# A nanobody on the helical face of ribonuclease VapC

The surface this nanobody covers is mostly helical, with a hydrophobic patch beside a stretch of charged and aromatic side chains. It belongs to ribonuclease VapC from an unclassified Brevundimonas.

Target sequence: MFLLDTNAISEPKRARPDPVVVRWLNDQLLSDLYLSVITVGELRRGIVRLEPSRRRDDLDYWLAELILRFDERILPIDLGVTERWASLAEAQRAAGQASEMADEMIAATAHVHGLTIVTRNTRHFEHTGCRVLSPWSA

Starting nanobody: QVQLQESGGGLVQPGGSLRLSCAASGSIFGWDDVGWYRQAPGKQREPVAISKALFSTEYAEPVKGRFTISRDNAQNKVYLQMNSLKPEDTAVYYCWLREFGSPRSSWGQGTQVTVSS

Predicted complex (target, then binder):
């Protein structure tokens, strides 16, 4: 069971996708894959920054289908996640290991739901106690 | 744009079997929708078997239990196993693909299947 970060889910839409990452995604059952609402928000923000274009329209359609197909596997930031986030964020601050709130929310989501984080940037989650996988390093 | 090429059509007797193959020019992503359509003379193109994103496979009522769609994502191929063929299965069979996240479909050129004594 995997929680995909923004880079992982968007890799197939890059100009030159890494074929190893695309194959890894292709090999997974969609039912084993999860997203945070944070990731969906980051994807939307990346799209709204683009000028009107065919590419922007294609990405809009892609994100709409992603939301539809993932459905309940787009995990909310609810009370349980925010309480776990509070503990995680304070532990990291106290250890001098400041991190972005978005990454902390992803880590908290992974903890609450028992998910392995799939990311290119494994160092962002190094001290979170989460299981982390990078298809890029395979 | 993904290009699709069918093969495996031909002439077969009633009750026989054929296996159609469709080769894609690019990667078939496991989240893509793939399928087979057919068009008999004088009729509209109709869906035969549609495999949606690994979750569902839908078959046209006349082919249920006789036809099986499958895919080999490693080789970028889609197959249609056709068993217990009947004369009414005579048609041009088209491979179809819709990439996850795109409203656009890709079609093959078609392969003729003829079921006749």
């Amino acid at each position: 069971m995997f929680l995909l970060d923004t880079n992982a889910i968007s890799e197939p839409k890059r100009a030159r996708p890494d074929p190893v990452v695309v194959r890894w995604l292709n090999d997974q059952l969609l039912s084993d894959l999860y997203l945070s609402v944070i990731t969906v928000g980051e994807l939307r923000r990346g799209i709204v920054r683009l000028e009107p274009s065919r590419r922007r329209d294609d990405l809009d359609y892609w994100l709409a289908e992603l939301i539809l197909r993932f459905d309940e596997r787009i995990l909310p930031i609810d009370l349980g996640v925010t309480e776990r986030w509070a503990s995680l964020a304070e532990a990291q601050r106290a250890a001098g290991q400041a991190s972005e709130m978005a990454d902390e929310m992803i880590a908290a989501t992974a903890h609450v739901h028992g998910l392995t984080i799939v990311t290119r940037n494994t160092r962002h989650f190094e001290h979170t106690g989460c299981r982390v996988l990078s298809p890029w390093s395979a | 744009q993904v290009q699709l090429q069918e093969s495996g059509g031909g002439l077969v007797q009633p009750g026989g079997s054929l296996r159609l193959s469709c080769a894609a020019s690019g990667s078939i992503f496991g989240w893509d929708d793939v399928g087979w359509y057919r068009q008999a003379p004088g009729k509209q193109r109709e869906p035969v078997a549609i495999s949606k994103a690994l979750f569902s496979t839908e078959y046209a009522e006349p082919v249920k239990g006789r036809f099986t769609i499958s895919r080999d994502n490693a080789q970028n191929k889609v197959y249609l196993q056709m068993n217990s063929l009947k004369p009414e299965d005579t048609a041009v069979y088209y491979c179809w693909l819709r990439e996850f996240g795109s409203p656009r479909s890709s079609w093959g050129q078609g392969t003729q299947v003829t079921v006749s004594s």

Every structure and binding change here is computed, and none is confirmed by measurement. Residues are numbered sequentially along each chain, not by an antibody scheme. Each design makes replacements in the parent sequence, the best nanobody so far.

## The edge of CDR2

The first design is Thr57→Pro, at a residue with no steady hold on the target. Predicted affinity is about unchanged, so the parent sequence stays. Proline makes no steady contact either, although binder Leu54 now touches target Ser31.

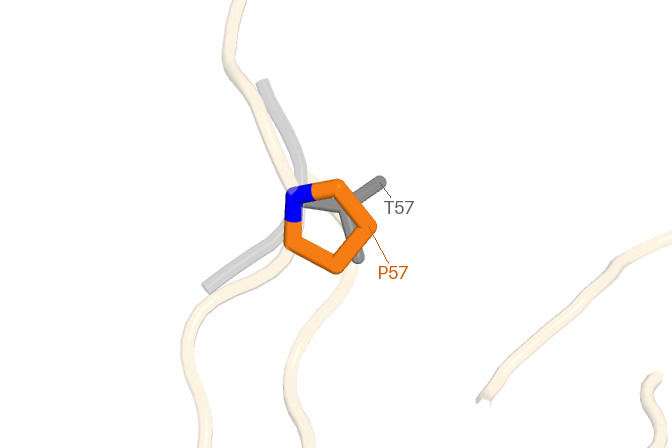
Thr57→Pro, with the old side chain gray and the new one orange; target residues, blue in other close-ups, are too distant to draw. Here and below, any dashes link polar atoms that lie close in one sampled model; only those that persist from model to model count as bonds in the text.

## CDR3 and the surface around target Arg69

Phe100→Lys replaces a CDR3 ring that lies against target Trp62, Glu65, Leu66 and Arg69. With lysine in the parent sequence, modelled binding declines sharply. No reliable pose emerges, probably because a flexible, charged chain is a poor substitute for a broad nonpolar face.

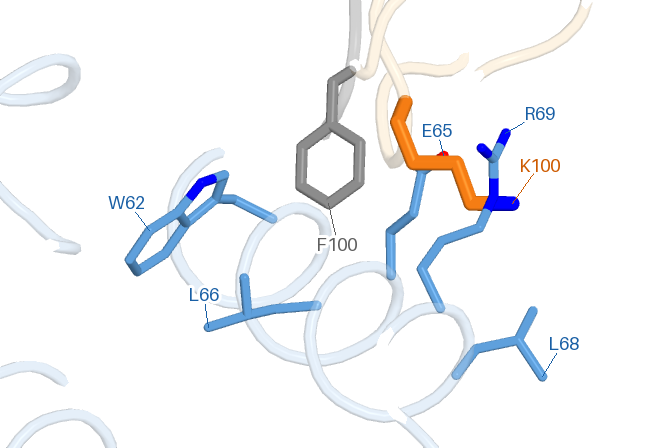
Phe100→Lys laid onto the parent pose, with target Trp62, Glu65, Leu66 and Arg69.

Pro103→Arg changes a residue resting on target Tyr61. In this model, the nanobody appears to bind better, and the design becomes the parent sequence. Arginine keeps that contact. Binder Ile28 gains target Pro12 and Asn26, binder Phe55 gains target Arg69, and binder Phe29 stops packing against target Asn26. The positive charge may suit nearby target Asp57 and Asp58, although it forms no salt bridge.

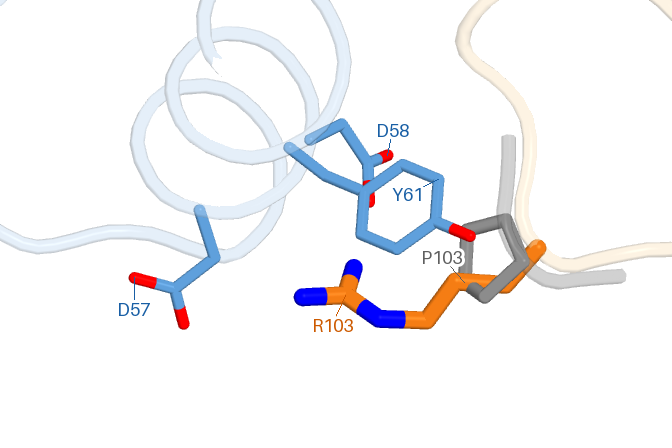
Pro103→Arg beside target Asp57, Asp58 and Tyr61.

In CDR2, Leu54→Phe enlarges a side chain touching target Leu30 and Ser31. Predicted affinity is reduced. The ring keeps only Leu30. Binder Phe29 regains target Asn26, but binder Ile28 loses its contacts and binder Trp31 loses target Leu25, suggesting that the bulk shifts how CDR1 sits.

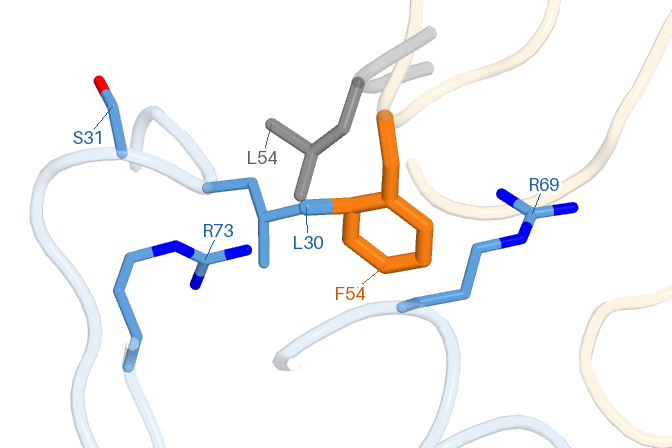
Leu54→Phe with target Leu30, Ser31, Arg69 and Arg73.

Phe100→Ile returns to the ring amid target Trp62, Glu65, Leu66 and Arg69. When it enters the parent sequence, computed binding falls steeply. The bound arrangement is uncertain, but hydrophobicity alone seems insufficient here without the ring's size and flat shape.

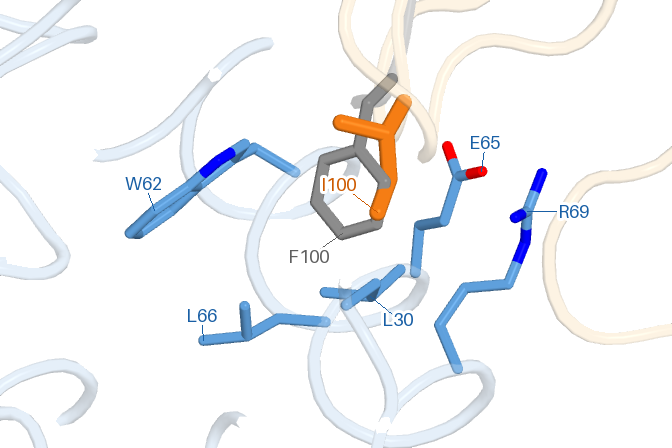
Phe100→Ile laid onto the parent pose, among target Trp62, Glu65, Leu66 and Arg69.

Asp33→Glu lengthens a CDR1 acid that forms a salt bridge with target Arg69 and sits near the like-charged target Glu65. The model leaves the nanobody worse at binding. The bridge survives and the close approach to Glu65 disappears, while binder Phe29 and Trp31 gain target Asn26 and Phe70, respectively. However, binder Ile28 loses its contacts and Trp31 loses target Leu25, so the extra length may displace the loop.

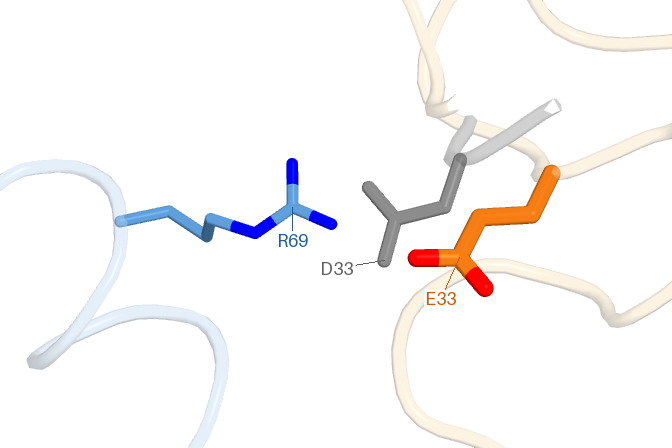
Asp33→Glu next to target Arg69.

Phe55→Trp + Phe100→Tyr + Gly101→Asn alters a ring touching target Arg69, the ring beside target Trp62 and Leu66, and a glycine whose backbone hydrogen-bonds to target Glu65. Predicted affinity is greatly reduced, and the nanobody cannot be placed with confidence. The result fits a sensitive position 100, but any of these replacements could contribute.

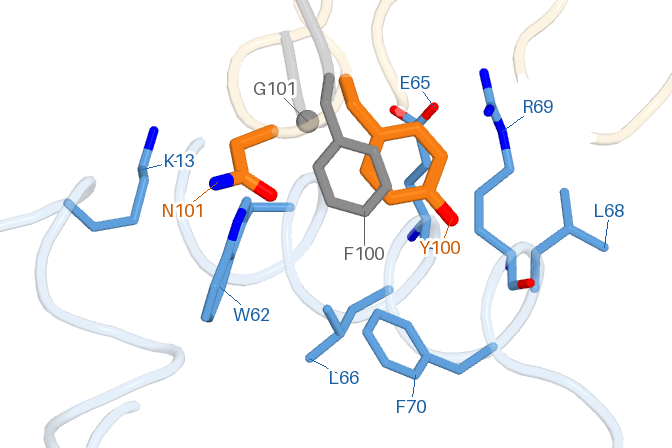
Phe100→Tyr and Gly101→Asn laid onto the parent pose, near target Trp62, Glu65, Leu66 and Arg69.

Ile28→Thr + Arg98→Leu + Phe100→Leu changes the residue on target Pro12 and Asn26, an arginine salt-bridged to target Glu65 near target Arg69, and the same CDR3 ring. With these in the parent sequence, modelled binding drops steeply, leaving no trustworthy pose. Losing both a ring and a charge pair is a plausible cause, though their effects cannot be separated.

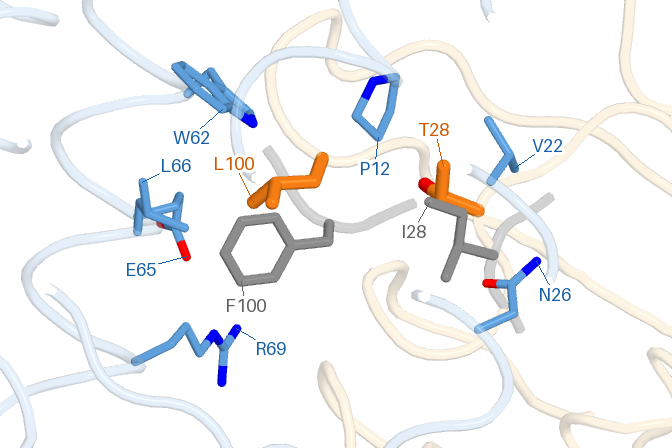
Phe100→Leu and Ile28→Thr, with target Pro12, Asn26, Trp62 and Leu66.

## CDR1 and the hydrophobic patch

Trp31→Pro replaces a large ring nestled against target Ile9, Leu25, Leu30 and Leu33. In this model, the nanobody appears far worse at binding. There is no dependable pose to inspect, but proline probably leaves the patch uncovered and may also distort the loop.

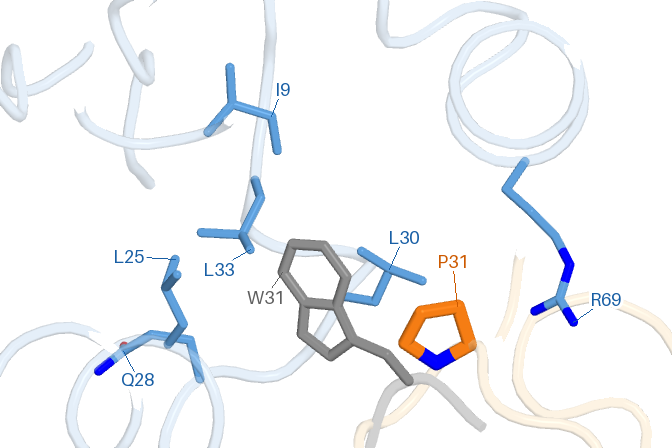
Trp31→Pro laid onto the parent pose, with target Ile9, Leu25, Leu30 and Leu33.

Ile28→Leu moves the branch point of the side chain on target Pro12 and Asn26. Predicted affinity is improved, and this becomes the parent sequence. Leucine keeps those contacts and adds target Leu25, while binder Trp31 reaches target Phe70. The two side chains are isomers, so the gain likely comes from shape.

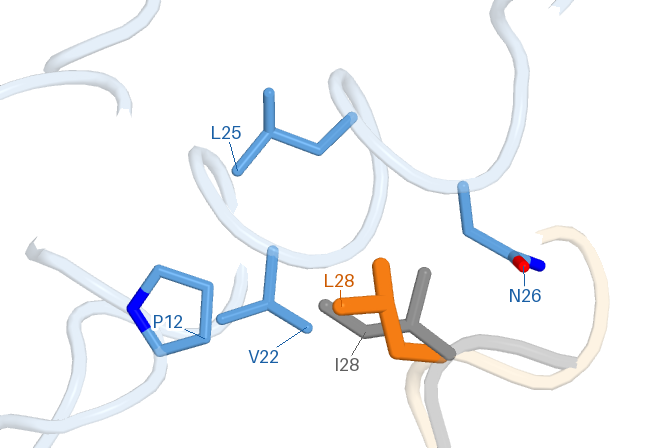
Ile28→Leu against target Pro12, Val22, Leu25 and Asn26.

## Charged contacts and the CDR2 flank

Arg103→Asp reverses the charge of the residue on target Tyr61. When it is introduced, computed binding declines sharply. Aspartate still touches Tyr61, and binder Arg104 gains a salt bridge to target Asp58, but binder Leu28 loses target Pro12. Repulsion from target Asp57 and Asp58 would explain the predicted order here: arginine, then proline, then aspartate.

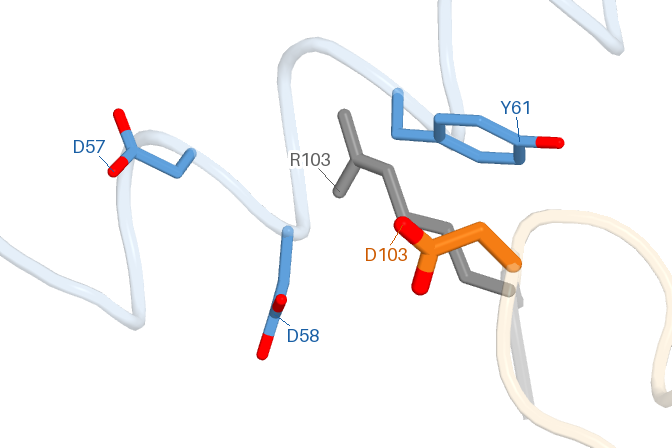
Arg103→Asp beside target Asp57, Asp58 and Tyr61.

Leu54→Val shortens the side chain on target Leu30 and Ser31. The modelled nanobody appears no better or worse at binding, and the parent sequence stays. Valine retains only Leu30, which suggests that the Ser31 contact matters little.

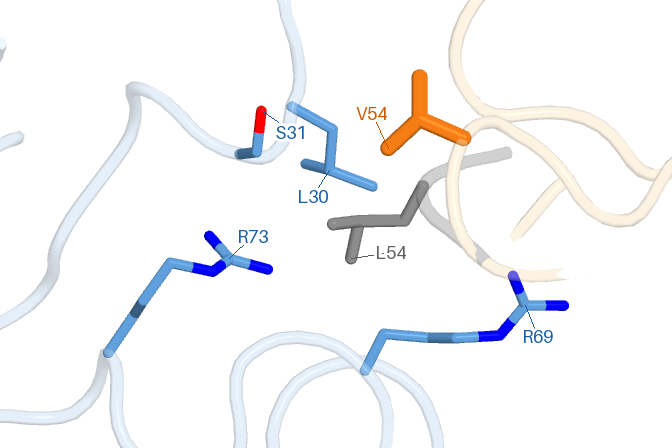
Leu54→Val with target Leu30, Ser31, Arg69 and Arg73.

Asp33→Gly removes the side chain paired with target Arg69. Predicted affinity is much reduced. Glycine makes no lasting contact, binder Leu28 and Leu54 lose target Leu25 and Ser31 respectively, and binder Phe29 loses its backbone hydrogen bond to target Asn26. The salt bridge may help seat CDR1, with aspartate providing a better reach than glutamate.

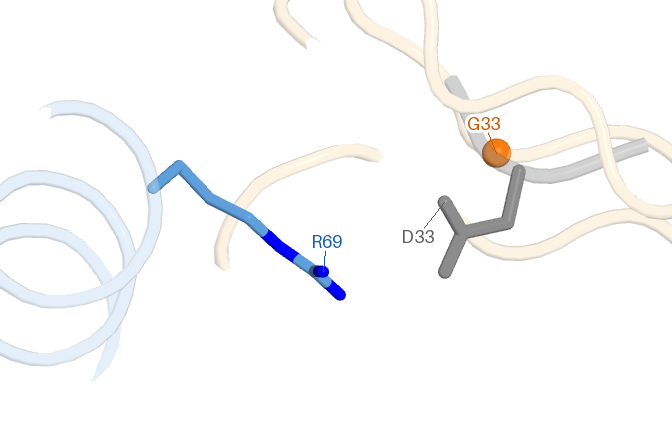
Asp33→Gly next to target Arg69.

Leu54→Phe + Phe55→Tyr + Thr57→Pro changes the leucine on target Leu30 and Ser31, the ring on target Arg69, and a threonine without steady contacts. With these introduced together, modelled binding improves, and all three join the parent sequence. Phe54 now lies against target Leu30, Arg69 and Phe70, Tyr55 keeps target Arg69, and Pro57 stays out of contact.

In earlier parents, Phe54 alone is predicted to hurt and Pro57 alone to be neutral, while Tyr55 is never tried alone. The changed surroundings may let the ring at 54 settle differently, but no single replacement can take the credit.

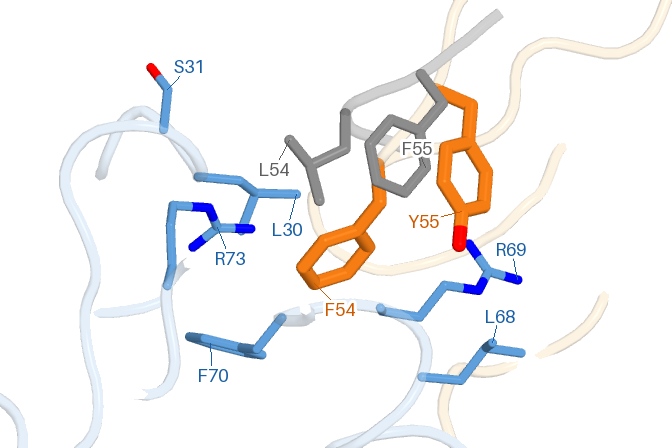
Leu54→Phe and Phe55→Tyr, with target Leu30, Ser31, Arg69 and Phe70.

## Around target Asn26 and Leu30

Leu28→Ser puts a small polar group where leucine now contacts target Pro12, Val22, Leu25 and Asn26. Predicted affinity is reduced. Serine only grazes Val22 and Asn26, so lost nonpolar packing is the likely cost.

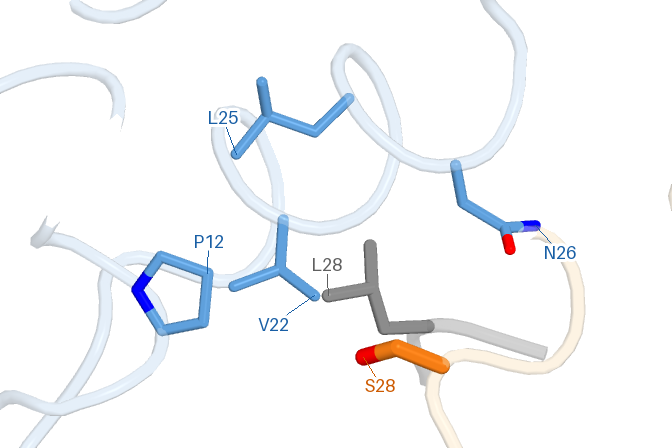
Leu28→Ser with target Pro12, Val22, Leu25 and Asn26.

Leu28→Gly + Gly30→Ser + Tyr55→Phe changes that same leucine, a glycine whose backbone hydrogen-bonds to target Asn26, and the ring on target Arg69. In this model, the nanobody appears far worse at binding. Gly28 and Ser30 both hydrogen-bond to target Asn26, and Phe55 stays on target Arg69. Binder Ala53 gains a backbone hydrogen bond to that arginine, and binder Arg103 a salt bridge to target Asp58.

Meanwhile, binder Trp31 loses target Leu25, binder Phe54 loses target Phe70, and the binder's framework Asn73 loses its backbone hydrogen bond to target Asn26. The new polar contacts apparently cannot repay the lost packing, though the blame cannot be assigned to one replacement.

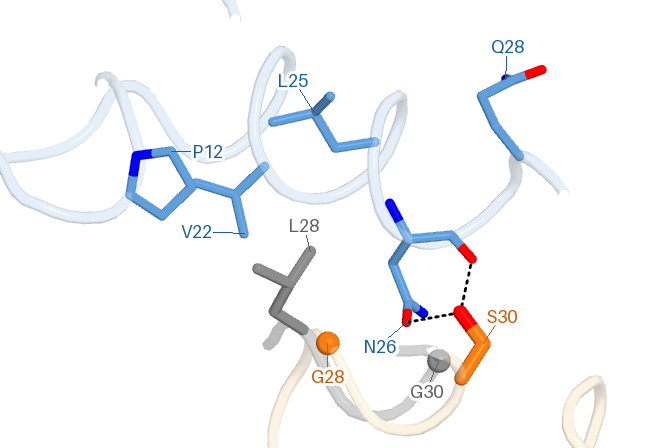
Leu28→Gly and Gly30→Ser, near target Pro12, Val22, Leu25 and Asn26.

Ala53→Phe enlarges a CDR2 residue that just brushes target Leu30. Predicted affinity is reduced. Phe53 presses against target Leu30 and Arg69 and makes a backbone hydrogen bond to the latter. Binder Phe54 gains target Arg73, while binder Trp31 loses target Leu25. The ring may nudge CDR1 out of place, but the contacts do not clearly explain the decline.

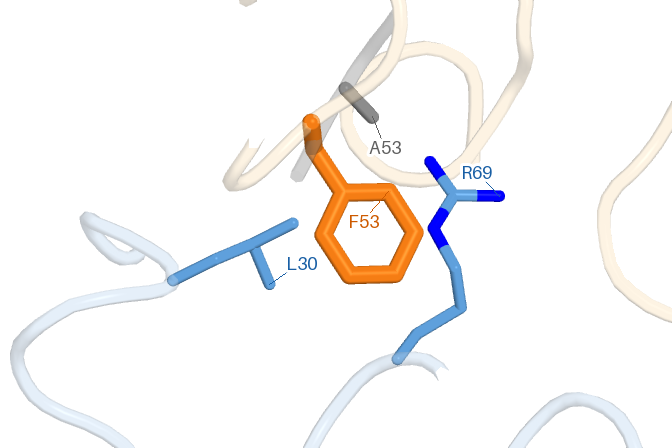
Ala53→Phe beside target Leu30 and Arg69.

## The whole interface

The best design carries Ile28→Leu + Leu54→Phe + Phe55→Tyr + Thr57→Pro + Pro103→Arg. It is predicted to bind far better than the starting nanobody, with a confidently modelled interface.

Its sequence: QVQLQESGGGLVQPGGSLRLSCAASGSLFGWDDVGWYRQAPGKQREPVAISKAFYSPEYAEPVKGRFTISRDNAQNKVYLQMNSLKPEDTAVYYCWLREFGSRRSSWGQGTQVTVSS

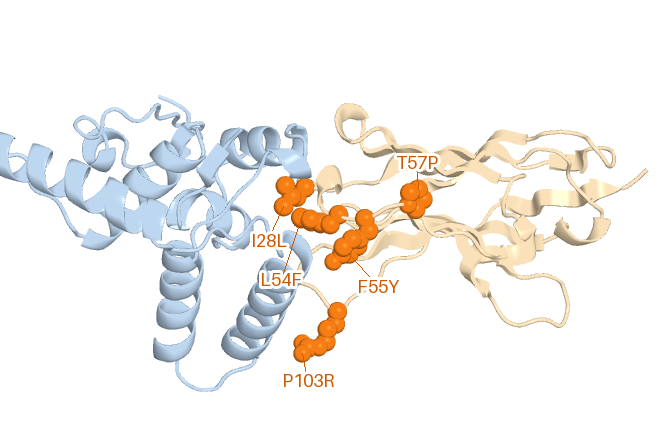
The final complex, with the target pale blue, the binder pale orange and side chains that differ from the start as orange spheres.

The predictions favor two aromatic anchors on the binder: Trp31 on the patch formed by target Ile9, Leu25, Leu30, Leu33 and Phe70, and Phe100 beside target Trp62 and Leu66. Leucine is the best residue tried at binder position 28, where it spans target Pro12, Val22, Leu25 and Asn26. In CDR2, Phe54, Tyr55 and Pro57 are favored as a set.

Among charged residues, the predictions favor a short acid at binder position 33, facing target Arg69, and arginine at binder position 103, over target Tyr61. The best design also keeps binder Arg98 and Gly101 bonded to target Glu65, along with backbone hydrogen bonds to target Asn26, although these are not tested in isolation.

The predictions argue against replacing either anchor, shrinking binder position 28, lengthening or removing the acid at 33, adding a bulky ring at 53, or placing a negative charge at 103. Extra contacts alone are a poor guide: every design that gains some while parting binder Trp31 from target Leu25 is predicted to bind less well.